Substitutions in an antibody Fv against a bacterial DUF2591 protein

The target was a bacterial DUF2591 domain-containing protein: MNIEKSLKDIRIACKIADWFSIEQNVDYDFDISLGVLFAEGRMVFYNGNILEFTESITPDRIKYRYHYMTADCDLIFRYDNVPHHSEISTFPDHKHFPEKIIESNPVNIKEIIEEIIESLLAGST

The starting antibody Fv, numbered sequentially along each chain, was: VH: EVQLVQSGAEVKKPGESLKISCKGSGYDFTDDIIGWVRQMPGEGLEWLGIILFDIVITKYSPSFQGQVTISVDKSINTAYLHWSSLKASDTAMYFCARADKDKTRGRGFGIPFDPWGQGTLVTVSS VL: EIQMTQSPSTLSASVGDRVTITCRASQSTNKLVAWYQQKPGKAPKLLIYKTTSLESGVPSRFSASGSGTEFTLTISGLQPDDFATYYCQQIIYFIAAFGQGTKVEIK

The predicted pose of the binder on its target:
């Protein structure tokens, strides 16, 4: 896994999200020689919706959680790769909705921001 | 210095396709929002749409949706405006412009365009 | 859809005059407005952003105000360089609307 690409994606995602957010707090720590990265953050978008996320990369695995919710903290969607849904063919990678869980490909913060922005722009017509 | 350089003037016939370009000079468009604006002869400015350059997400004016396509080529720092079939009513000056986030933007509101490209005159006549 | 209506469409004035251009939004949105100057054959030039803020290098004879549905651009002491067409613009969630323009021409 190339953590330099992940660091670049985090930086770009934060810059793009700034166009659409009223609050952004992102922290990360890394060691390139050891191949480790930990990132966590919270973004509040102009419609009040909230993204909270964590990413953890080590030489032997990638772990992530992206939780997108309303201002009242009601789930809109969540992406994670927590291994408690072994029945899904993309296990451990999956996407949560309020009433169901479906298959998903692995995702990163930039792709999550893209999904959120598309939703925000669709609602502004 | 940041500059937007557009492709040269075009003379076309109805039904022909056309793609005009807007290239960033002096900086990389990666974090930018690029807009396209039309000005028909003797008339005012009309917003066509925007593109978020890096993630390739577009928002079109409702009046122009389906009539024109906005796209990018990130490898050459260039945005495009494309017609699959030109009409005589497409005769106009076309500007690209950068959304200026340094103007103390109100997060999604009041974002001005600065700088602008020099314009591309498109003439469609039979 | 938000529409911006400028008045007047054409304004005749002399050097030294005070001129005022009005822009009205179709809805009261409490959104901010930008103003542009355009000379024939040239790209628009940003004058005012965030309703009242002067762009760097713009002479202090330009000023702007407004809120709600009504916004104004004022030129105090009109100069020869100011004969041009002026546009207001409102952006709401990346939907831009321009006024139809006000041509300021020599009397």
């Amino acid at each position: 896994m190339n953590i330099e690409k992940s660091l670049k994606d985090i930086r770009i995602a934060c810059k793009i999200a700034d166009w659409f957010s009223i609050e952004q707090n992102v922290d990360y720590d890394f060691d390139i020689s050891l191949g480790v990265l930990f990132a966590e953050g919270r973004m509040v978008f102009y419609n009040g919706n909230i993204l909270e996320f964590t990413e953890s990369i080590t030489p032997d695995r990638i772990k992530y959680r992206y939780h997108y919710m309303t201002a009242d903290c009601d789930l809109i969607f969540r992406y994670d790769n927590v291994p408690h849904h072994s029945e899904i063919s993309t296990f451990p990678d999956h996407k949560h909705f309020p009433e169901k869980i479906i298959e998903s490909n692995p995702v990163n913060i930039k792709e999550i921001i893209e999904e959120i922005i598309e939703s925000l722009l669709a609602g502004s017509t | 210095e940041v500059q937007l350089v557009q492709s040269g003037a075009e003379v076309k016939k109805p039904g022909e396709s056309l793609k005009i370009s807007c290239k960033g000079s002096g900086y990389d468009f990666t974090d930018d929002i690029i807009g396209w604006v039309r000005q028909m002869p003797g008339e005012g400015l009309e917003w066509l749409g925007i593109i978020l350059f890096d993630i390739v997400i577009t928002k079109y004016s409702p009046s122009f949706q389906g009539q024109v396509t906005i796209s990018v080529d990130k490898s050459i720092n260039t945005a495009y405006l494309h017609w699959s079939s030109l009409k005589a009513s497409d005769t106009a000056m076309y500007f690209c412009a950068r959304a200026d986030k340094d103007k103390t933007r109100g997060r999604g509101f009041g974002i001005p365009f600065d700088p602008w490209g020099q314009g591309t005159l498109v003439t469609v006549s039979s | 859809e938000i529409q911006m209506t400028q008045s007047p469409s054409t304004l005749s004035a002399s050097v030294g005059d005070r001129v005022t251009i009005t822009c009205r939004a179709s809805q009261s949105t409490n959104k901010l407005v930008a103003w542009y100057q355009q000379k024939p054959g040239k790209a628009p030039k940003l004058l005012i952003y965030k309703t009242t803020s002067l762009e760097s290098g713009v002479p202090s004879r330009f000023s702007a105000s407004g809120s709600g549905t009504e916004f104004t651009l004022t030129i105090s002491g009109l100069q020869p360089d100011d004969f041009a067409t002026y546009y207001c613009q409102q952006i709401i969630y990346f939907i831009a609307a321009f006024g139809q323009g006000t041509k300021v021409e020599i009397k």

All structures and binding effects described here were a model's predictions, plausible perhaps, but never measured.

Round 1 combined heavy-chain D31L in CDR-H1 with L52W and K59R in CDR-H2, and the variant underperformed the starting design in silico. Neither antibody could be placed reliably on the target, so no contacts explained the difference. The starting design remained the current lead.

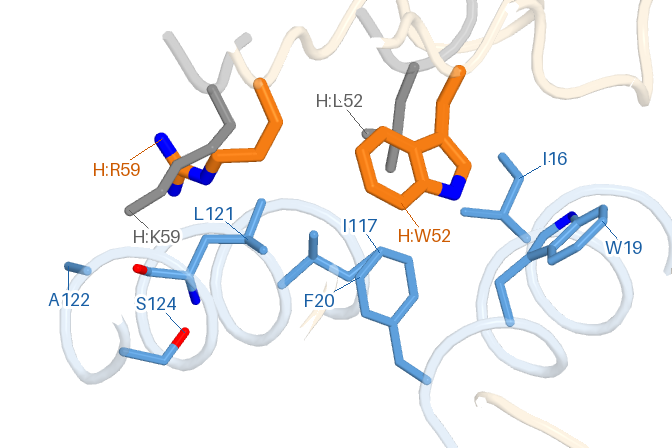
Heavy-chain K59R and L52W near target Trp19, Phe20, Ile117 and Leu121, with old side chains in gray, new ones in orange and target residues in blue. Dashes in these pictures mark polar contacts in a single prediction; the text follows the consensus of the predictions, so the two can differ.

Round 2 introduced heavy-chain D31W, D54Y and A99W, one in each heavy-chain CDR. This design outperformed the start in silico and became the current lead. A defined binding mode emerged, in which heavy-chain Trp31 lay against target Ile12, Lys15 and Ile16 and made a backbone hydrogen bond to target Trp19. Heavy-chain Tyr54 met the same two isoleucines, and heavy-chain Trp99 rested on target Trp19. Aromatic rings probably suited this largely nonpolar helical face better than aspartates, which are costly to bury, although no single substitution could be credited.

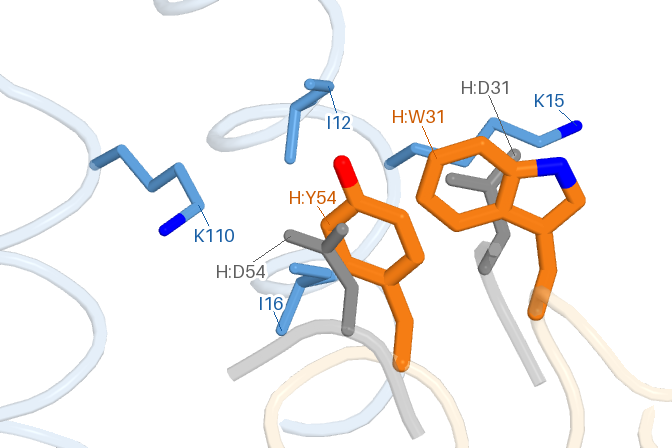
Heavy-chain D31W and D54Y beside target Ile12, Lys15, Ile16 and Lys110.

In round 3, heavy-chain I55Q and G106R with light-chain F94H underperformed the current lead by a wide margin. Heavy-chain Ile55 in CDR-H2 had contacted target Ile16, Glu114 and Ile117, and light-chain Phe94 in CDR-L3 had sat against target Phe20, Tyr46 and Leu121. Heavy-chain Gly106 had only grazed target Asp18. The variant had no dependable placement, plausibly because two hydrophobic contact residues had become polar.

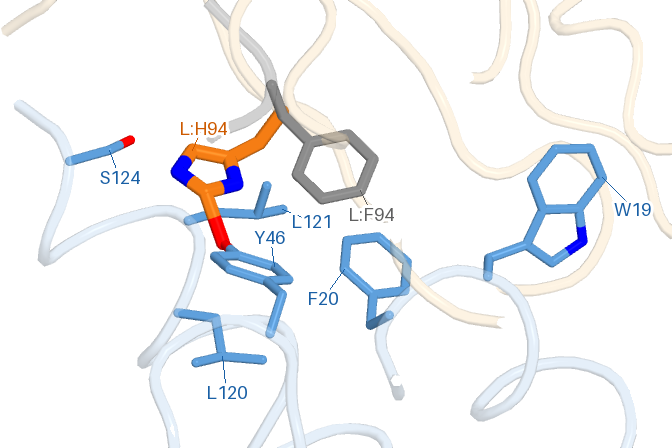
Light-chain F94H among target Trp19, Phe20, Tyr46 and Leu121.

Round 4 tried heavy-chain L52K, W99F and R107V, which together greatly underperformed in silico. The original residues had touched target Phe20, Trp19 and Ile22, respectively, whereas the new complex was too uncertain to read. A charged lysine beside target Phe20 was one possible liability, but its effect could not be separated from the two CDR-H3 changes.

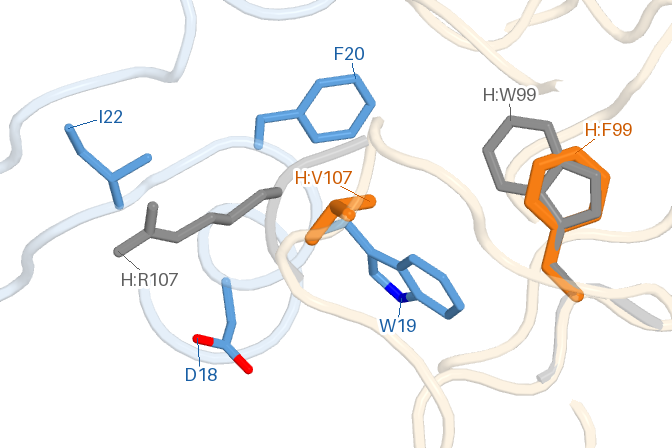
Heavy-chain R107V and W99F, overlaid on the current lead's pose, with target Asp18, Trp19, Phe20 and Ile22.

Round 5 paired the heavy-chain reversion W31D with I57V and underperformed the current lead. It removed the ring that had covered target Ile12, Lys15 and Ile16, and shortened a CDR-H2 side chain that had reached target Ile117, Glu118 and Leu121. Either loss of nonpolar surface might explain why no clear binding mode remained.

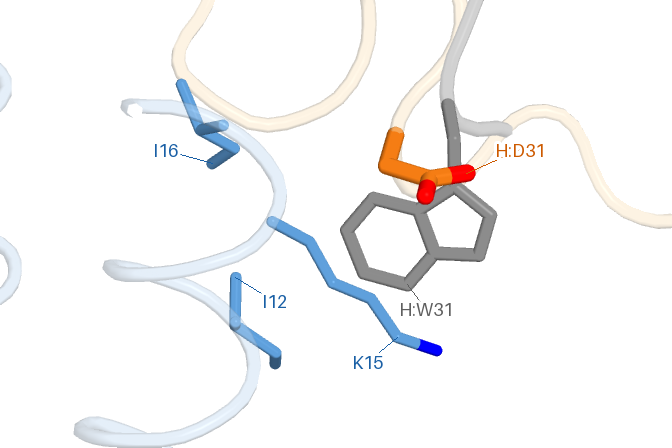
Heavy-chain W31D beside target Ile12, Lys15 and Ile16.

Heavy-chain L52Y, Y54K and F109P followed in round 6 and underperformed in silico. Heavy-chain Leu52 had contacted target Phe20, and heavy-chain Tyr54 target Ile12 and Ile16, while heavy-chain Phe109 in CDR-H3 had no consistent target partner. Extra bulk or a charge against these nonpolar residues may have hurt, but the variant's orientation was unresolved.

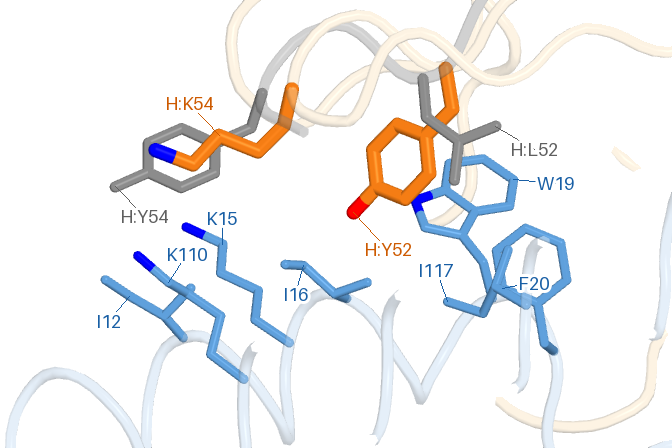
Heavy-chain L52Y and Y54K near target Ile12, Ile16, Trp19 and Phe20.

Round 7 joined heavy-chain W31D to light-chain F94V and I95Q, and the result underperformed severely, with no reliable placement. Light-chain Ile95 had merely brushed target Ser124 and Thr125. The likelier cause was the loss of two aromatic rings, one from the target helix around Ile16 and one from the patch formed by target Phe20, Tyr46 and Leu121.

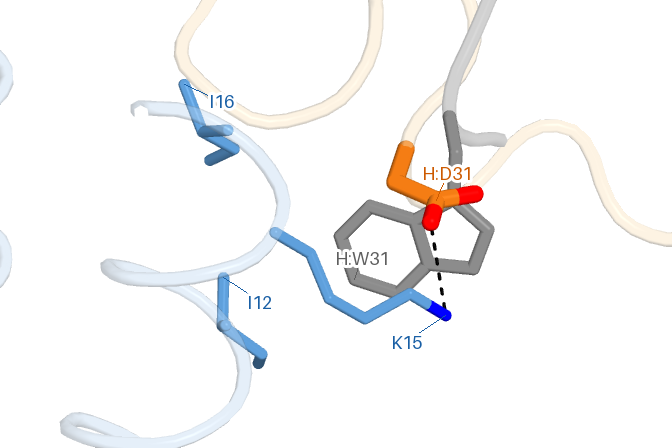
Target Ile12, Lys15 and Ile16 around heavy-chain W31D.

In round 8, light-chain Y93T performed on a par with the current lead and was not retained. Threonine preserved this CDR-L3 position's contact with target Tyr46, and a backbone hydrogen bond to target Ser124 appeared. An aromatic ring therefore seemed dispensable here.

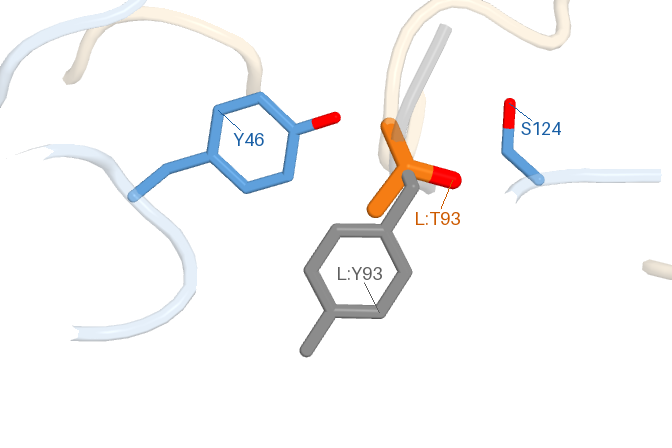
Light-chain Y93T beside target Tyr46 and Ser124.

Round 9 tested light-chain Y93L, which underperformed in silico. Where tyrosine had leaned on target Tyr46, leucine gave no trustworthy complex. Tyrosine and threonine both carry a hydroxyl, so some polarity may have helped, but the contacts did not establish a reason.

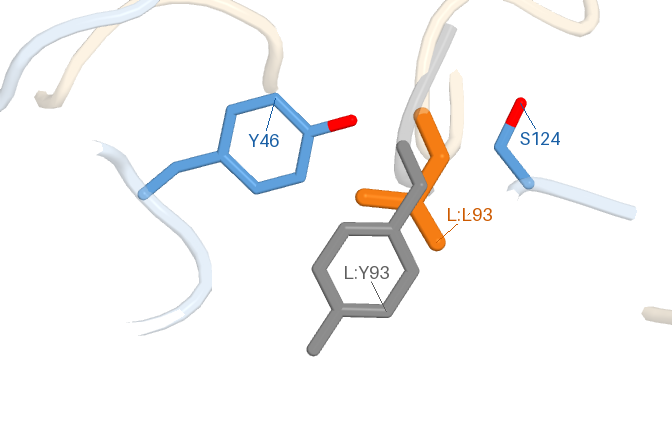
Light-chain Y93L beside target Tyr46 and Ser124.

Heavy-chain K101Y, alone in round 10, underperformed the current lead heavily. This CDR-H3 lysine had formed a salt bridge with target Asp18 while lying against target Trp19. Tyrosine could supply nonpolar surface but no positive charge, and the loss of a defined binding mode suggested that the charge pair mattered.

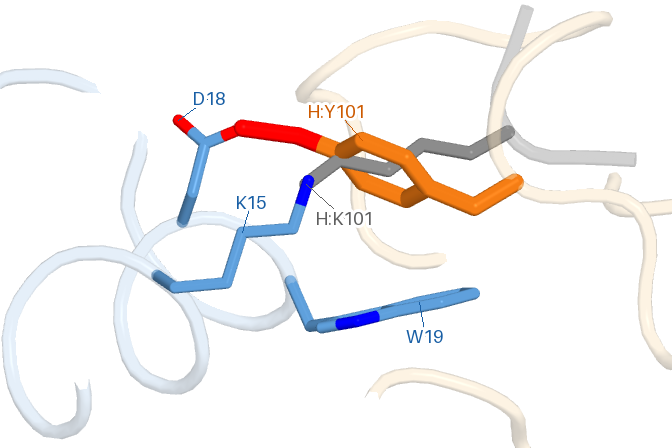
Heavy-chain K101Y near target Lys15, Asp18 and Trp19.

Round 11 combined heavy-chain F109P with light-chain I95T and roughly matched the current lead, which stayed in place. Proline, like the phenylalanine before it, made no lasting target contact. Light-chain Thr95 settled against target Thr125 and hydrogen-bonded to its backbone, without evident benefit. Tolerance of the proline here pointed to the CDR-H2 substitutions as the likelier trouble in round 6.

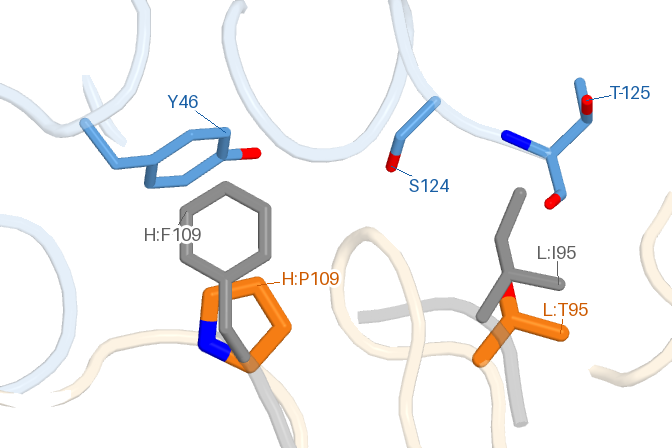
Light-chain I95T and heavy-chain F109P with target Tyr46, Ser124 and Thr125.

Round 12 made the single heavy-chain substitution W99M, which strongly outperformed in silico and was carried into the current lead. Methionine contacted target Trp19 just as tryptophan had, and heavy-chain Arg107 gained a contact with target Phe20. A slimmer, flexible side chain may have fitted around target Trp19 more easily and let CDR-H3 settle closer. Phenylalanine, also smaller but rigid, had been tried at this position only alongside other changes.

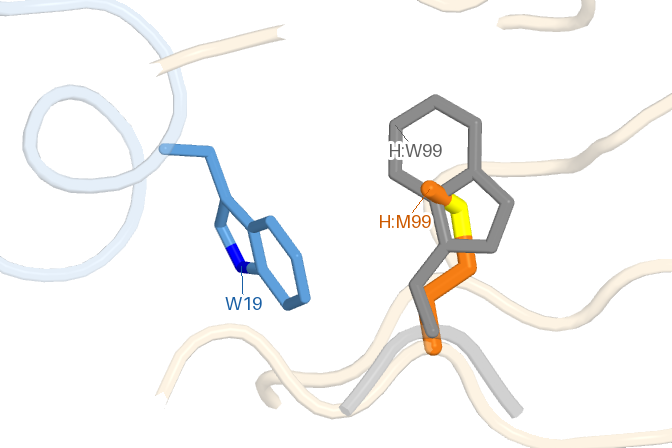
Heavy-chain W99M beside target Trp19.

In round 13, heavy-chain W31E and K101Y greatly underperformed the current lead. Heavy-chain Glu31 formed a salt bridge with target Arg11 but gave up the contacts with target Ile12 and Ile16. Heavy-chain Tyr101 replaced the salt bridge to target Asp18 with a hydrogen bond. Elsewhere, heavy-chain Tyr54 picked up target Ile16 and Lys110, while heavy-chain Arg107 lost target Phe20. The new interactions apparently could not repay the old ones.

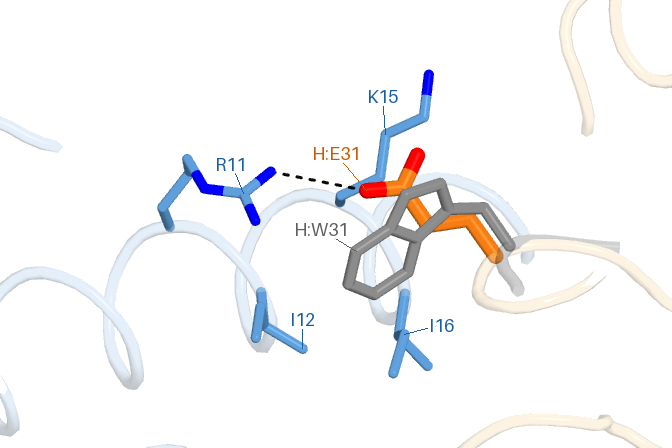
Heavy-chain W31E near target Arg11, Ile12, Lys15 and Ile16.

Round 14 brought heavy-chain I55E and light-chain Y93F, and the pair underperformed by a large margin in silico. Heavy-chain Glu55 still touched target Ile16 but put a negative charge close to target Glu114. Heavy-chain Arg107 also lost its salt bridge and hydrogen bond to target Asp18 and its contact with target Trp19. Because light-chain Phe93 preserved the interactions with target Tyr46 and Ser124, repulsion between the glutamates was the more probable cause.

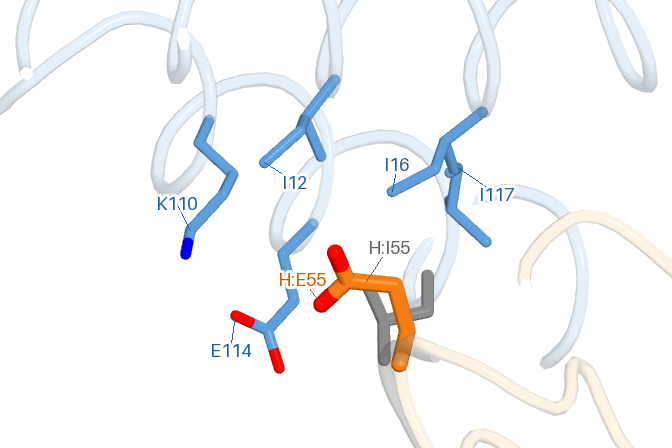
Heavy-chain I55E among target Ile16, Lys110, Glu114 and Ile117.

Round 15 applied heavy-chain K101Y alone, now alongside heavy-chain Met99, and it underperformed the current lead. Tyrosine lay against target Asp18 and Trp19 and hydrogen-bonded to the aspartate, yet this seemed a poor exchange for lysine's salt bridge. The setback was smaller than in round 13, implying that heavy-chain W31E had carried a cost of its own.

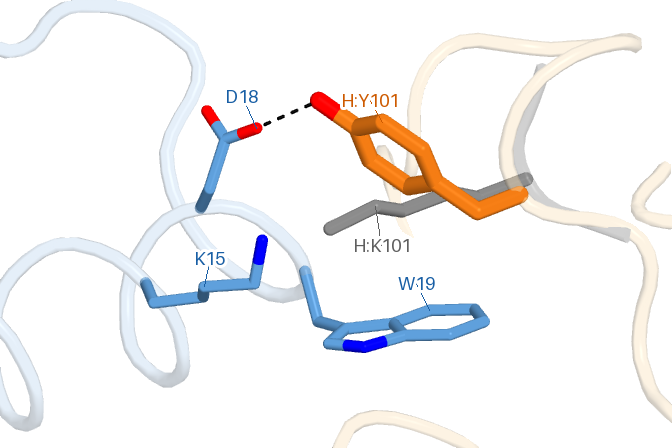
Target Lys15, Asp18 and Trp19 around heavy-chain K101Y.

In round 16, heavy-chain I33M with light-chain I95N came out about level in silico and was not kept. In CDR-H1, methionine reached target Phe20 as well as Trp19, while light-chain Asn95 retained target Thr125 but lost Ser124. Heavy-chain Leu52 traded target Ile117 for Trp19. These gains and losses may have cancelled, or each may have mattered little.

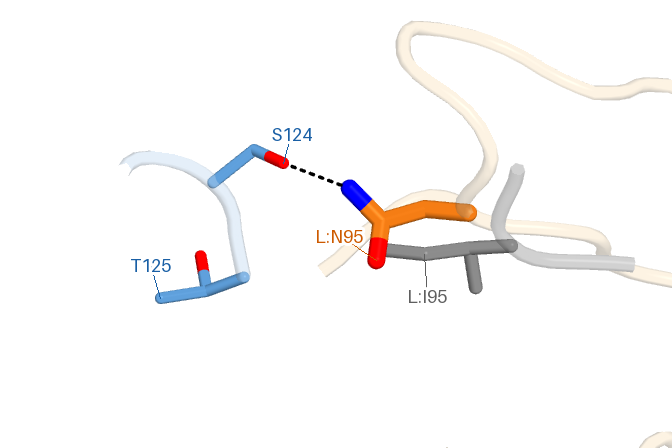
Light-chain I95N beside target Ser124 and Thr125.

Round 17 combined heavy-chain I55V and R107K, which outperformed the current lead in silico, and both were kept. Valine held isoleucine's contacts with target Ile16 and Glu114. Lysine preserved arginine's salt bridge to target Asp18 and the hydrogen bond to that residue's backbone, but not the one to the backbone of target Ser21. It still touched target Tyr46, and lay along target Ser21 and Ile22 instead of Trp19 and Phe20. Smaller side chains of similar chemistry may have fitted more comfortably, though neither substitution was tested alone.

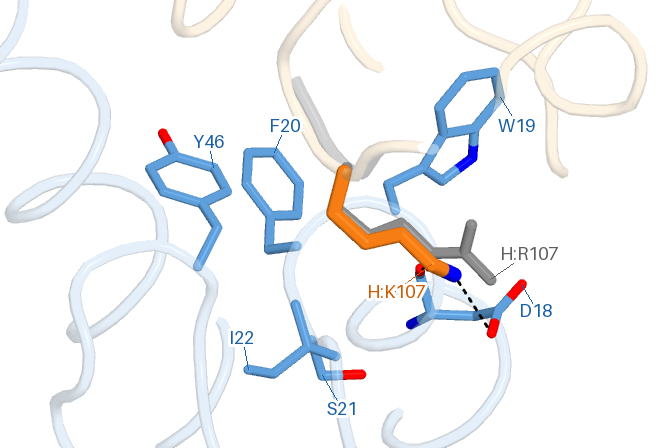
Heavy-chain R107K with target Asp18, Trp19, Phe20, Ser21, Ile22 and Tyr46.

The round 17 design was the best overall and far outperformed the start in silico. It carried heavy-chain D31W, D54Y, I55V, A99M and R107K with an unchanged light chain, and its interface was confidently predicted. Its sequence was: VH: EVQLVQSGAEVKKPGESLKISCKGSGYDFTWDIIGWVRQMPGEGLEWLGIILFYVVITKYSPSFQGQVTISVDKSINTAYLHWSSLKASDTAMYFCARMDKDKTRGKGFGIPFDPWGQGTLVTVSS VL: EIQMTQSPSTLSASVGDRVTITCRASQSTNKLVAWYQQKPGKAPKLLIYKTTSLESGVPSRFSASGSGTEFTLTISGLQPDDFATYYCQQIIYFIAAFGQGTKVEIK

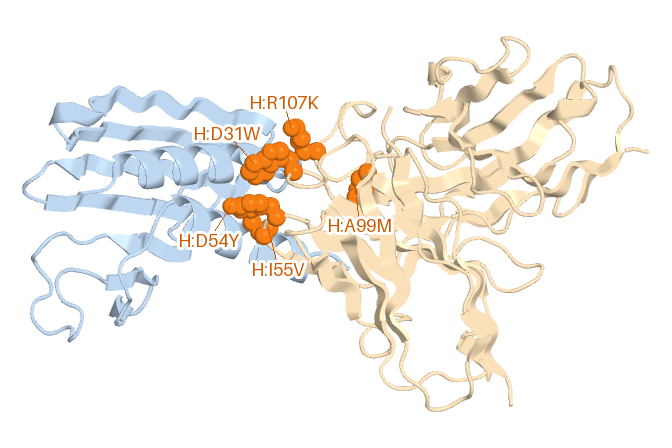
The whole final complex, with the target in pale blue, the binder in pale orange and side chains that differ from the start as orange spheres.

The predictions favored a binder that covered the target's nonpolar helical surfaces and paired positive charge with target Asp18. On the helix bearing target Ile12 and Ile16, they favored aromatic heavy-chain Trp31 and Tyr54. Target Trp19 lay at the center of the site, where flexible heavy-chain Met99 was much preferred to tryptophan and heavy-chain Ile33 added contact. Aliphatic heavy-chain Leu52, Val55 and Ile57 extended the cover to the helix bearing target Glu114 and Ile117, and light-chain Phe94 spanned target Trp19, Phe20, Tyr46 and Leu121. Heavy-chain Lys101 and Lys107 supplied the salt bridges to target Asp18, while heavy-chain Lys59 hydrogen-bonded to the target backbone at Leu121 and Ser124.

The predictions argued most directly against tyrosine in place of heavy-chain Lys101, an acid at heavy-chain position 31 and leucine at light-chain position 93. On the weaker evidence of combined substitutions, they also disfavored polar or charged replacements at heavy-chain positions 52, 54 and 55 and light-chain position 94, notably a negative charge facing target Glu114. Light-chain position 95 and heavy-chain position 109 appeared more tolerant, but the changes tried there brought no predicted gain in binding.